Biochemist: The target is small ribosomal subunit protein bS20 from Legionella pneumophila: MANIKSAIKRARQNVKLRQHNASARSMYRTYIKNVLKAVESGDQEAARAAYTKAQPVIDKAANKGLIHKNKAARIKGRLVARLKAMAA

The starting nanobody, numbered sequentially, is: DVQLVESGGGLVQAGGSLGLSCAASGTIDSIGLMGWYRQAPGKQREMVATSNSNGKTTYADSAKGRFTISRDNAKNTVYLQMNSLKPEDTAVYYCNYFYLTSDDDVADYWGQGTQVTVSS

In silico complex, binder last:
């Protein structure tokens, strides 16, 4: 009886963790896409604003293990380099 | 991995026209920003034209009215039609593909470049 109730609780927790991780990945991709869309528009101010919002999301993704920290650093470096290339 | 191959560069007289193309040699799993950049000797690389996933184009002031970017998403190919060429358009032209991959990375692929030389 106790093992069955504990297994049900663990199964419910696993479903919540999978849903949370999928939502976290979706949010991560949305914030990155917003930076890419702003870069695509050619509006440097919009791109900087989008990156400011994306940076903590990228950092959280690395802390949660959704992406490796080395990948997170590389992505931030590439986005910053692209923002600098937009500036005159 | 994706490799970009430019073609269409060459020597042309001032006032002439030249068409560039850039095709991806691999599979691209996301739609992103495609564009053309150029670098003249002793200068920094600069944007010439870009085409985003929605078909919106952006041009540098030096290219507006003379250059036309287009893309064929089915072929993963981007084109640059350059008209009314001037000697100051002389540069190595690079294509670029900038996008978010399906494995959650930001890809920034560059071609090896094609030389455009405009003589007066």
């Amino acid at each position: 009886m106790a093992n069955i109730k504990s297994a049900i609780k663990r199964a419910r927790q696993n479903v919540k963790l999978r849903q949370h991780n999928a939502s976290a990945r979706s949010m991560y991709r949305t914030y990155i896409k917003n930076v890419l869309k702003a870069v695509e528009s050619g509006d440097q101010e919009a791109a900087r604003a989008a990156y400011t919002k994306a940076q903590p999301v990228i950092d959280k993704a690395a802390n949660k293990g959704l992406i490796h920290k080395n990948k997170a650093a590389r992505i931030k470096g590439r986005l910053v380099a692209r923002l600098k290339a937009m500036a005159a | 991995d994706v490799q970009l191959v430019e073609s269409g560069g060459g020597l042309v007289q001032a006032g002439g026209s030249l068409g560039l193309s850039c095709a991806a040699s691999g599979t691209i799993d996301s739609i992103g920003l495609m564009g053309w950049y150029r670098q003249a000797p002793g200068k920094q690389r600069e944007m010439v034209a870009t085409s985003n996933s929605n078909g919106k184009t952006t041009y540098a002031d030096s290219a507006k009215g003379r250059f036309t970017i287009s893309r064929d998403n089915a072929k993963n190919t981007v084109y640059l039609q350059m008209n009314s060429l001037k000697p100051e358009d002389t540069a190595v032209y690079y294509c670029n593909y900038f996008y978010l991959t399906s494995d959650d990375d930001v890809a920034d692929y560059w071609g090896q470049g094609t030389q455009v030389t405009v003589s007066s």

Structural biologist: All structures and outcomes here are computed predictions, not measurements.

Biochemist: What does N52Q+D103N do? The binder's N52, in CDR2, rests against target E40, and D103, in CDR3, makes a backbone hydrogen bond with target K71.

Structural biologist: Predicted affinity falls. Both contacts survive and Q52 adds a hydrogen bond to E40, so the contacts don't explain it.

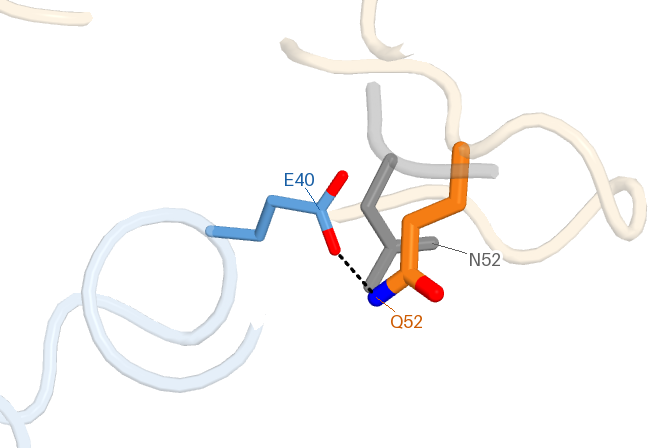
N52Q beside target E40, with the old side chain gray, the new one orange and target residues blue. In every panel, a dashed line is a polar contact in that particular model; some don't hold up in repeat predictions, and the text doesn't count them.

Biochemist: And S102G+V106P, both in CDR3? S102 has a backbone hydrogen bond with target R25; V106 has one with target R78 and lies against I75 and L79.

Structural biologist: It falls sharply. P106 keeps those partners, but G102 lets go, and the binder's L100 and T101 lose target R29. Either substitution may reshape the loop.

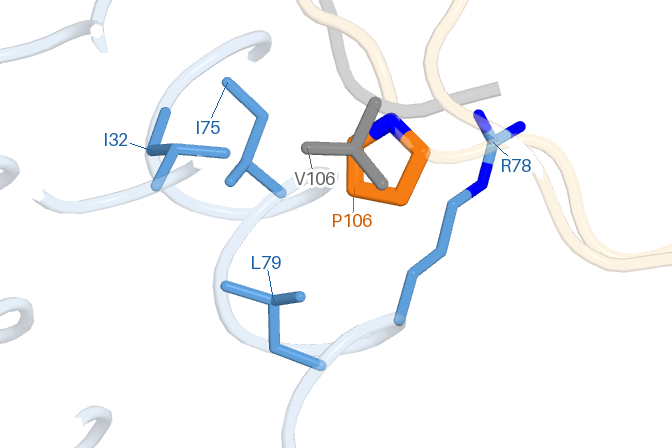
V106P among target I32, I75, R78 and L79.

Biochemist: What about N96W+Y99G in CDR3? N96 hydrogen-bonds to target R82, while Y99 only grazes target L36.

Structural biologist: Predicted affinity rises, making this mutant the baseline. W96 lies against R82, and an aromatic ring plausibly suits arginine's flat, charged end. In CDR1, the binder's D29 gains salt bridges to target R29 and K33. G99 still grazes L36 and may share the credit.

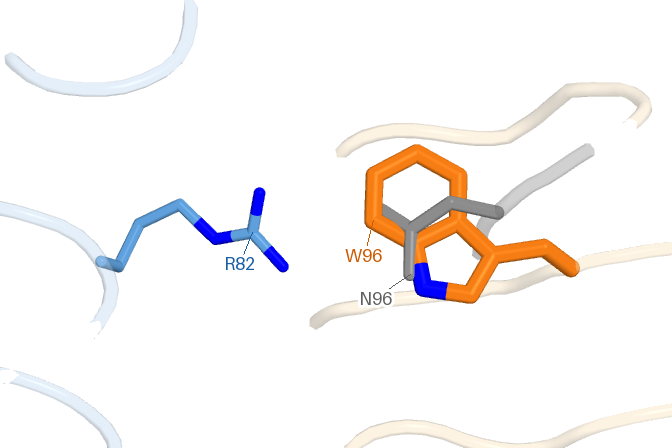
N96W next to target R82.

Biochemist: Then W96N+T101S? That replaces the ring against target R82 and a CDR3 threonine with a backbone hydrogen bond to target R29.

Structural biologist: Predicted affinity drops. N96 hydrogen-bonds to R82 again, while S101 has no lasting contact. This fits a preference for tryptophan at 96, though T101S could contribute.

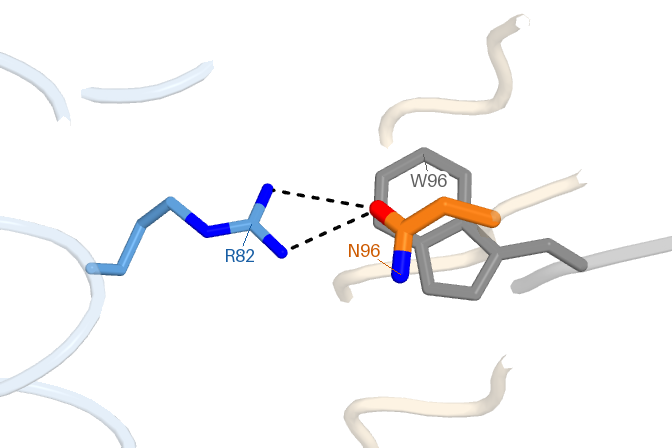
W96N next to target R82.

Biochemist: How about L100F+V106T? L100 sits against target R29, I32 and K33. V106 now touches target I32 and I75, keeping its bond to R78.

Structural biologist: There is a large fall in predicted affinity. F100 keeps the same neighbors, but T106 loses I32, and the binder's T101 and S102 lose their backbone bonds. The ring may be too bulky, or threonine too polar for this greasy patch.

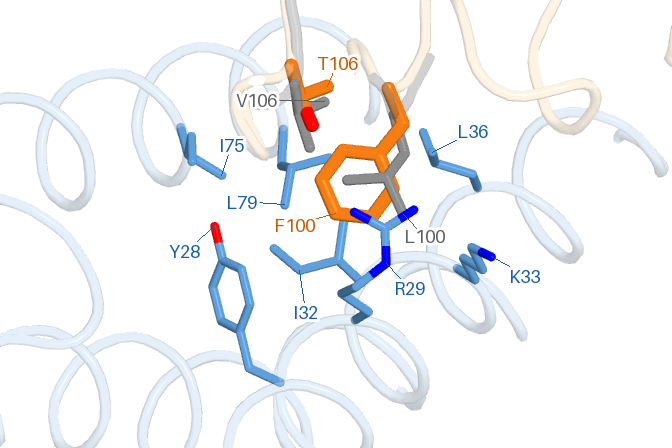
L100F+V106T with target R29, I32, K33 and I75.

Biochemist: And L100M+V106R, at those same positions around target I32?

Structural biologist: Predicted affinity falls steeply, and no reliable complex emerges. I suspect the arginine, which brings positive charge to a hydrophobic spot near target R78, but methionine isn't cleared.

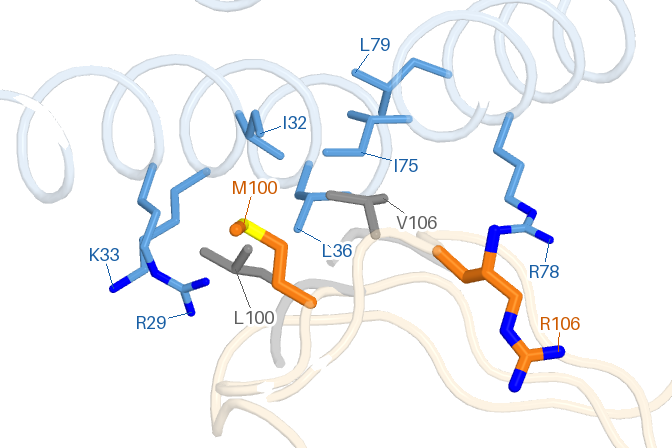
L100M+V106R with target I32, L36, I75 and R78.

Biochemist: What of D29Y+S53H+T57L? D29 pairs with target R29 and K33. In CDR2, S53 hydrogen-bonds to target E40, and T57 has no stable partner.

Structural biologist: This mutant's predicted affinity falls. Y29 leans on R29 and K33 without salt bridges, H53 only brushes E40, and L57 stays unengaged. CDR3 also loses backbone bonds, so the cause could lie in several places.

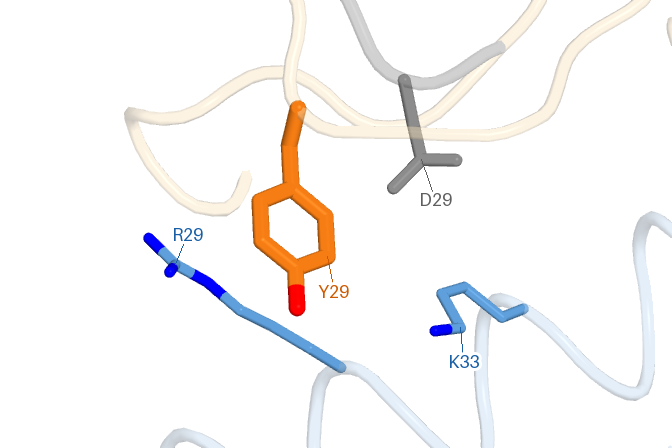
D29Y with target R29 and K33.

Biochemist: Next is L33V+D103F. The binder's L33, in CDR1, presses on target E40, and D103 has its backbone bond with target K71.

Structural biologist: Predicted affinity goes down. F103 keeps that bond, but V33 hardly reaches E40. Valine may be too short, and removing an acid near this basic surface may also cost something.

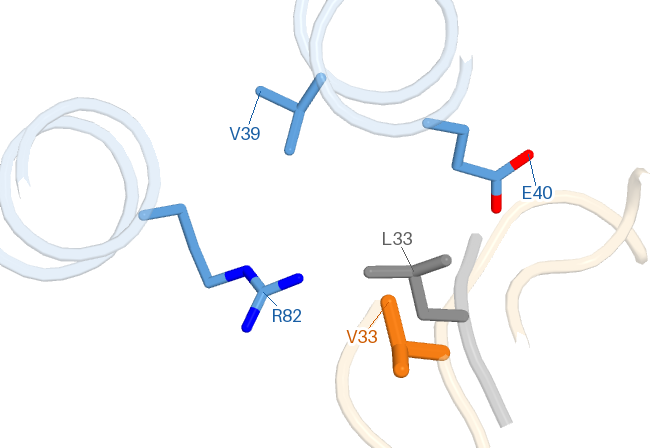
L33V near target V39, E40 and R82.

Biochemist: And S53D+F98Y? S53 bonds to target E40, while F98, in CDR3, nestles against target L36, L79 and R82.

Structural biologist: Predicted affinity plunges, leaving no trustworthy pose to inspect. Aspartate could repel E40, and tyrosine's hydroxyl may fit poorly between the leucines.

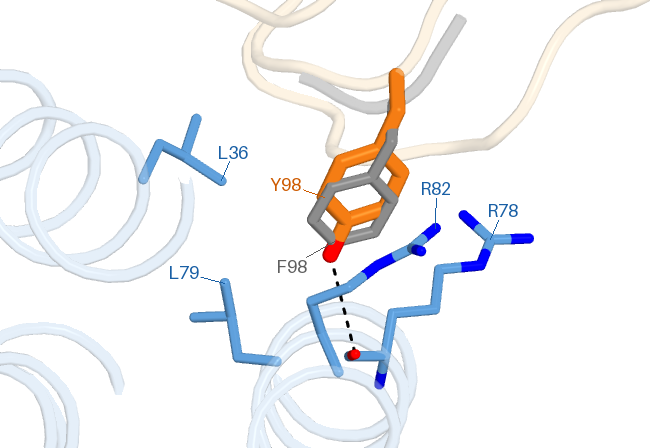
F98Y among target L36, R78, L79 and R82.

Biochemist: What happens with F98M+D104G? Besides that ring, it replaces a CDR3 aspartate that forms salt bridges with target R25 and R29 and a backbone bond with Y28.

Structural biologist: It falls sharply, and the binder cannot be placed with confidence. Giving up aromatic packing and a complementary charge together is probably too much.

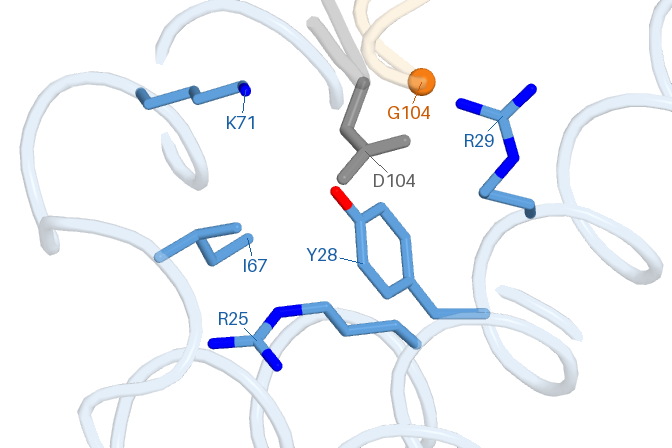
D104G near target R25, Y28, R29 and K71.

Biochemist: And F98I+S102L, replacing the ring by target L36 and L79 and the serine bonded to target R25?

Structural biologist: Predicted affinity falls heavily, again without a dependable pose. Every replacement of F98 so far accompanies a large loss, suggesting that phenylalanine's shape matters, although each has a companion substitution.

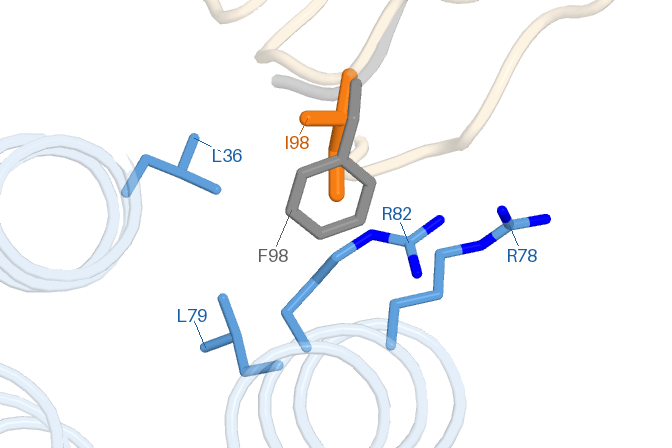
F98I among target L36, R78, L79 and R82.

Biochemist: What about G32R+L100V+D105N? G32, in CDR1, makes a backbone hydrogen bond with target E40. L100 covers target I32, and D105, in CDR3, touches target K71 and pairs with R78.

Structural biologist: A steep fall in predicted affinity follows, with no convincing complex. Arginine may crowd glycine's close approach, valine shortens the reach, and asparagine cannot form the salt bridge. Any of these might be responsible.

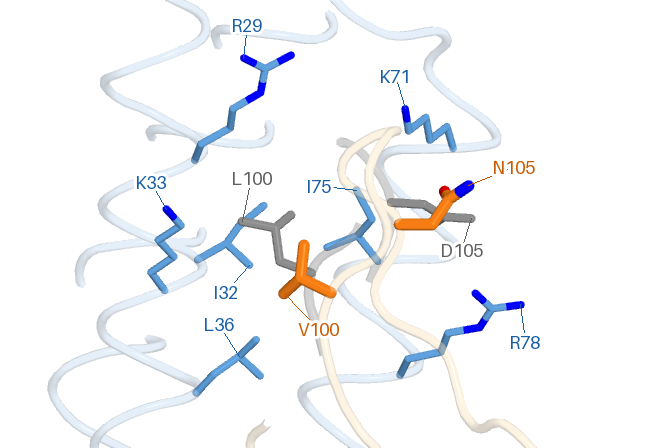
L100V+D105N with target I32, K33, K71 and R78.

Biochemist: Now S53H+S102G, at the serines bonded to target E40 and R25, respectively?

Structural biologist: Predicted affinity rises, and this becomes the baseline. H53 retains the hydrogen bonds to E40 and also packs against it, which may explain the gain. G102 merely skims target R29. Both substitutions appear in earlier losing mutants, so their company seems to matter.

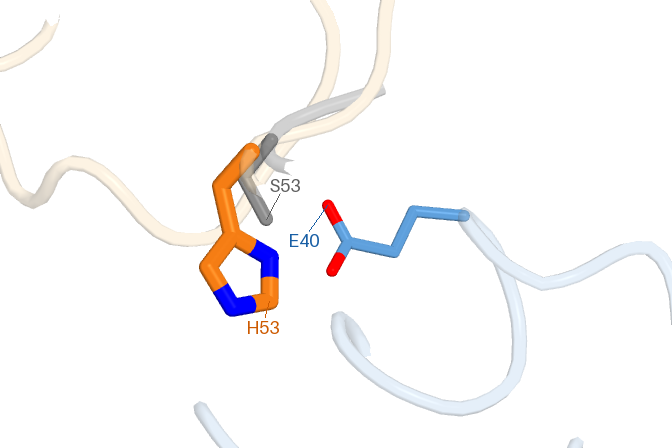
S53H next to target E40.

Biochemist: How does D29Y+S30D fare, in CDR1? D29 now forms its salt bridge with target K33, and S30 has no persistent contact.

Structural biologist: Predicted affinity falls. Y29 touches K33 and hydrogen-bonds to target R29, while the binder's T101 loses its bond to that arginine. D30 just reaches target E40, where like charges may repel.

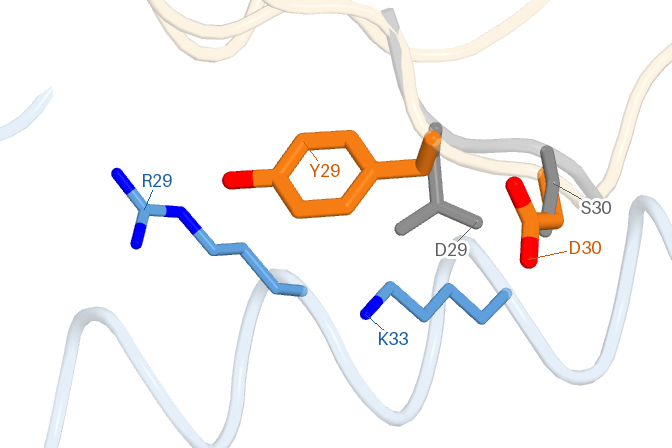
D29Y+S30D with target R29 and K33.

Biochemist: And L33M+H53N? Both old residues press on target E40, and H53 also hydrogen-bonds to it.

Structural biologist: Here predicted affinity falls a long way. Both replacements scarcely touch E40. The binder's I31 also loses target K37, and its K56 loses a bond to the backbone of target S41. A snug fit around E40 probably steadies this whole edge.

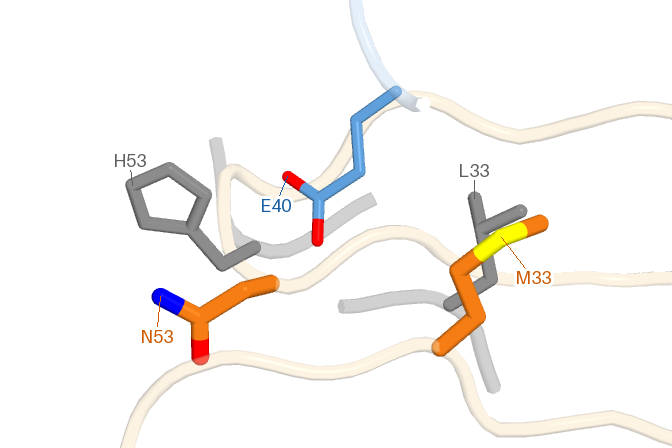
L33M+H53N around target E40.

Biochemist: What about D29Y+T57L+T101E? D29 pairs with target K33, T57 remains unengaged, and T101 has its backbone bond with target R29.

Structural biologist: Predicted affinity rises, giving a new baseline, although none of the new side chains holds a steady contact. CDR3 resettles: F98 adds target V39 and R78, and L100 trades target R29 and I32 for L36. E101 may suit the target's positive charge, and it is absent from the losing D29Y mutants, but nothing isolates its effect.

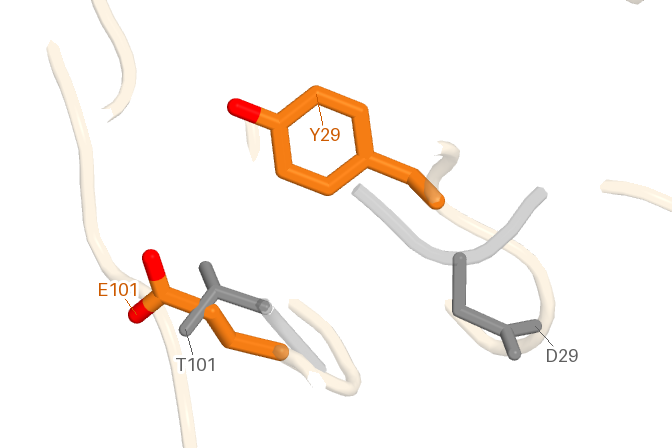
D29Y+T101E, with the old binder laid onto the new pose and no target residue near enough to draw.

Biochemist: Which design comes out best overall?

Structural biologist: That last one, carrying D29Y+S53H+T57L+N96W+Y99G+T101E+S102G. Its predicted affinity is far above the start's, and its interface is modelled with confidence: DVQLVESGGGLVQAGGSLGLSCAASGTIYSIGLMGWYRQAPGKQREMVATSNHNGKLTYADSAKGRFTISRDNAKNTVYLQMNSLKPEDTAVYYCWYFGLEGDDDVADYWGQGTQVTVSS

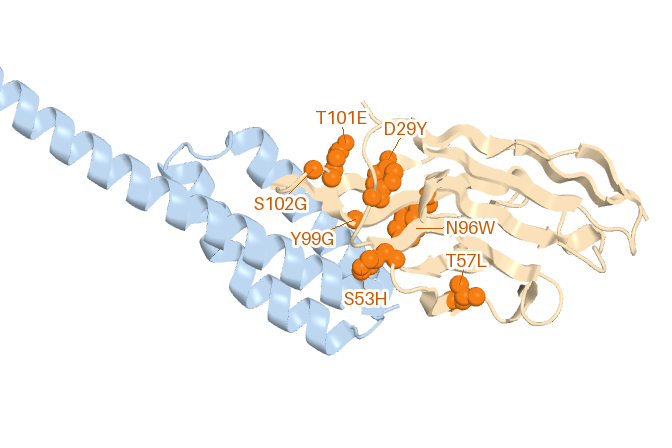
The final complex, with the target pale blue, the binder pale orange and side chains that differ from the start as orange spheres.

Biochemist: So what does this target want from a binder?

Structural biologist: The predictions favor hydrophobic CDR3 side chains against its helices: phenylalanine at 98 over target L36, V39 and L79, leucine at 100 by target K33 and L36, and valine at 106 by target I75 and L79. Tryptophan at 96 covers target R82.

Around that core they favor acidic residues facing the basic rim, with D104 and D105 ultimately pairing with target K71 and R74. Target E40 is a second anchor, enclosed by the binder's I31, G32, L33, N52 and H53, where close packing joins hydrogen bonding.

They argue against replacing F98, resizing L100 or L33, putting polar residues or proline at 106, stripping CDR3 of its acids, or placing an acid beside target E40. Since every mutant combines substitutions, these preferences remain inferences about individual positions.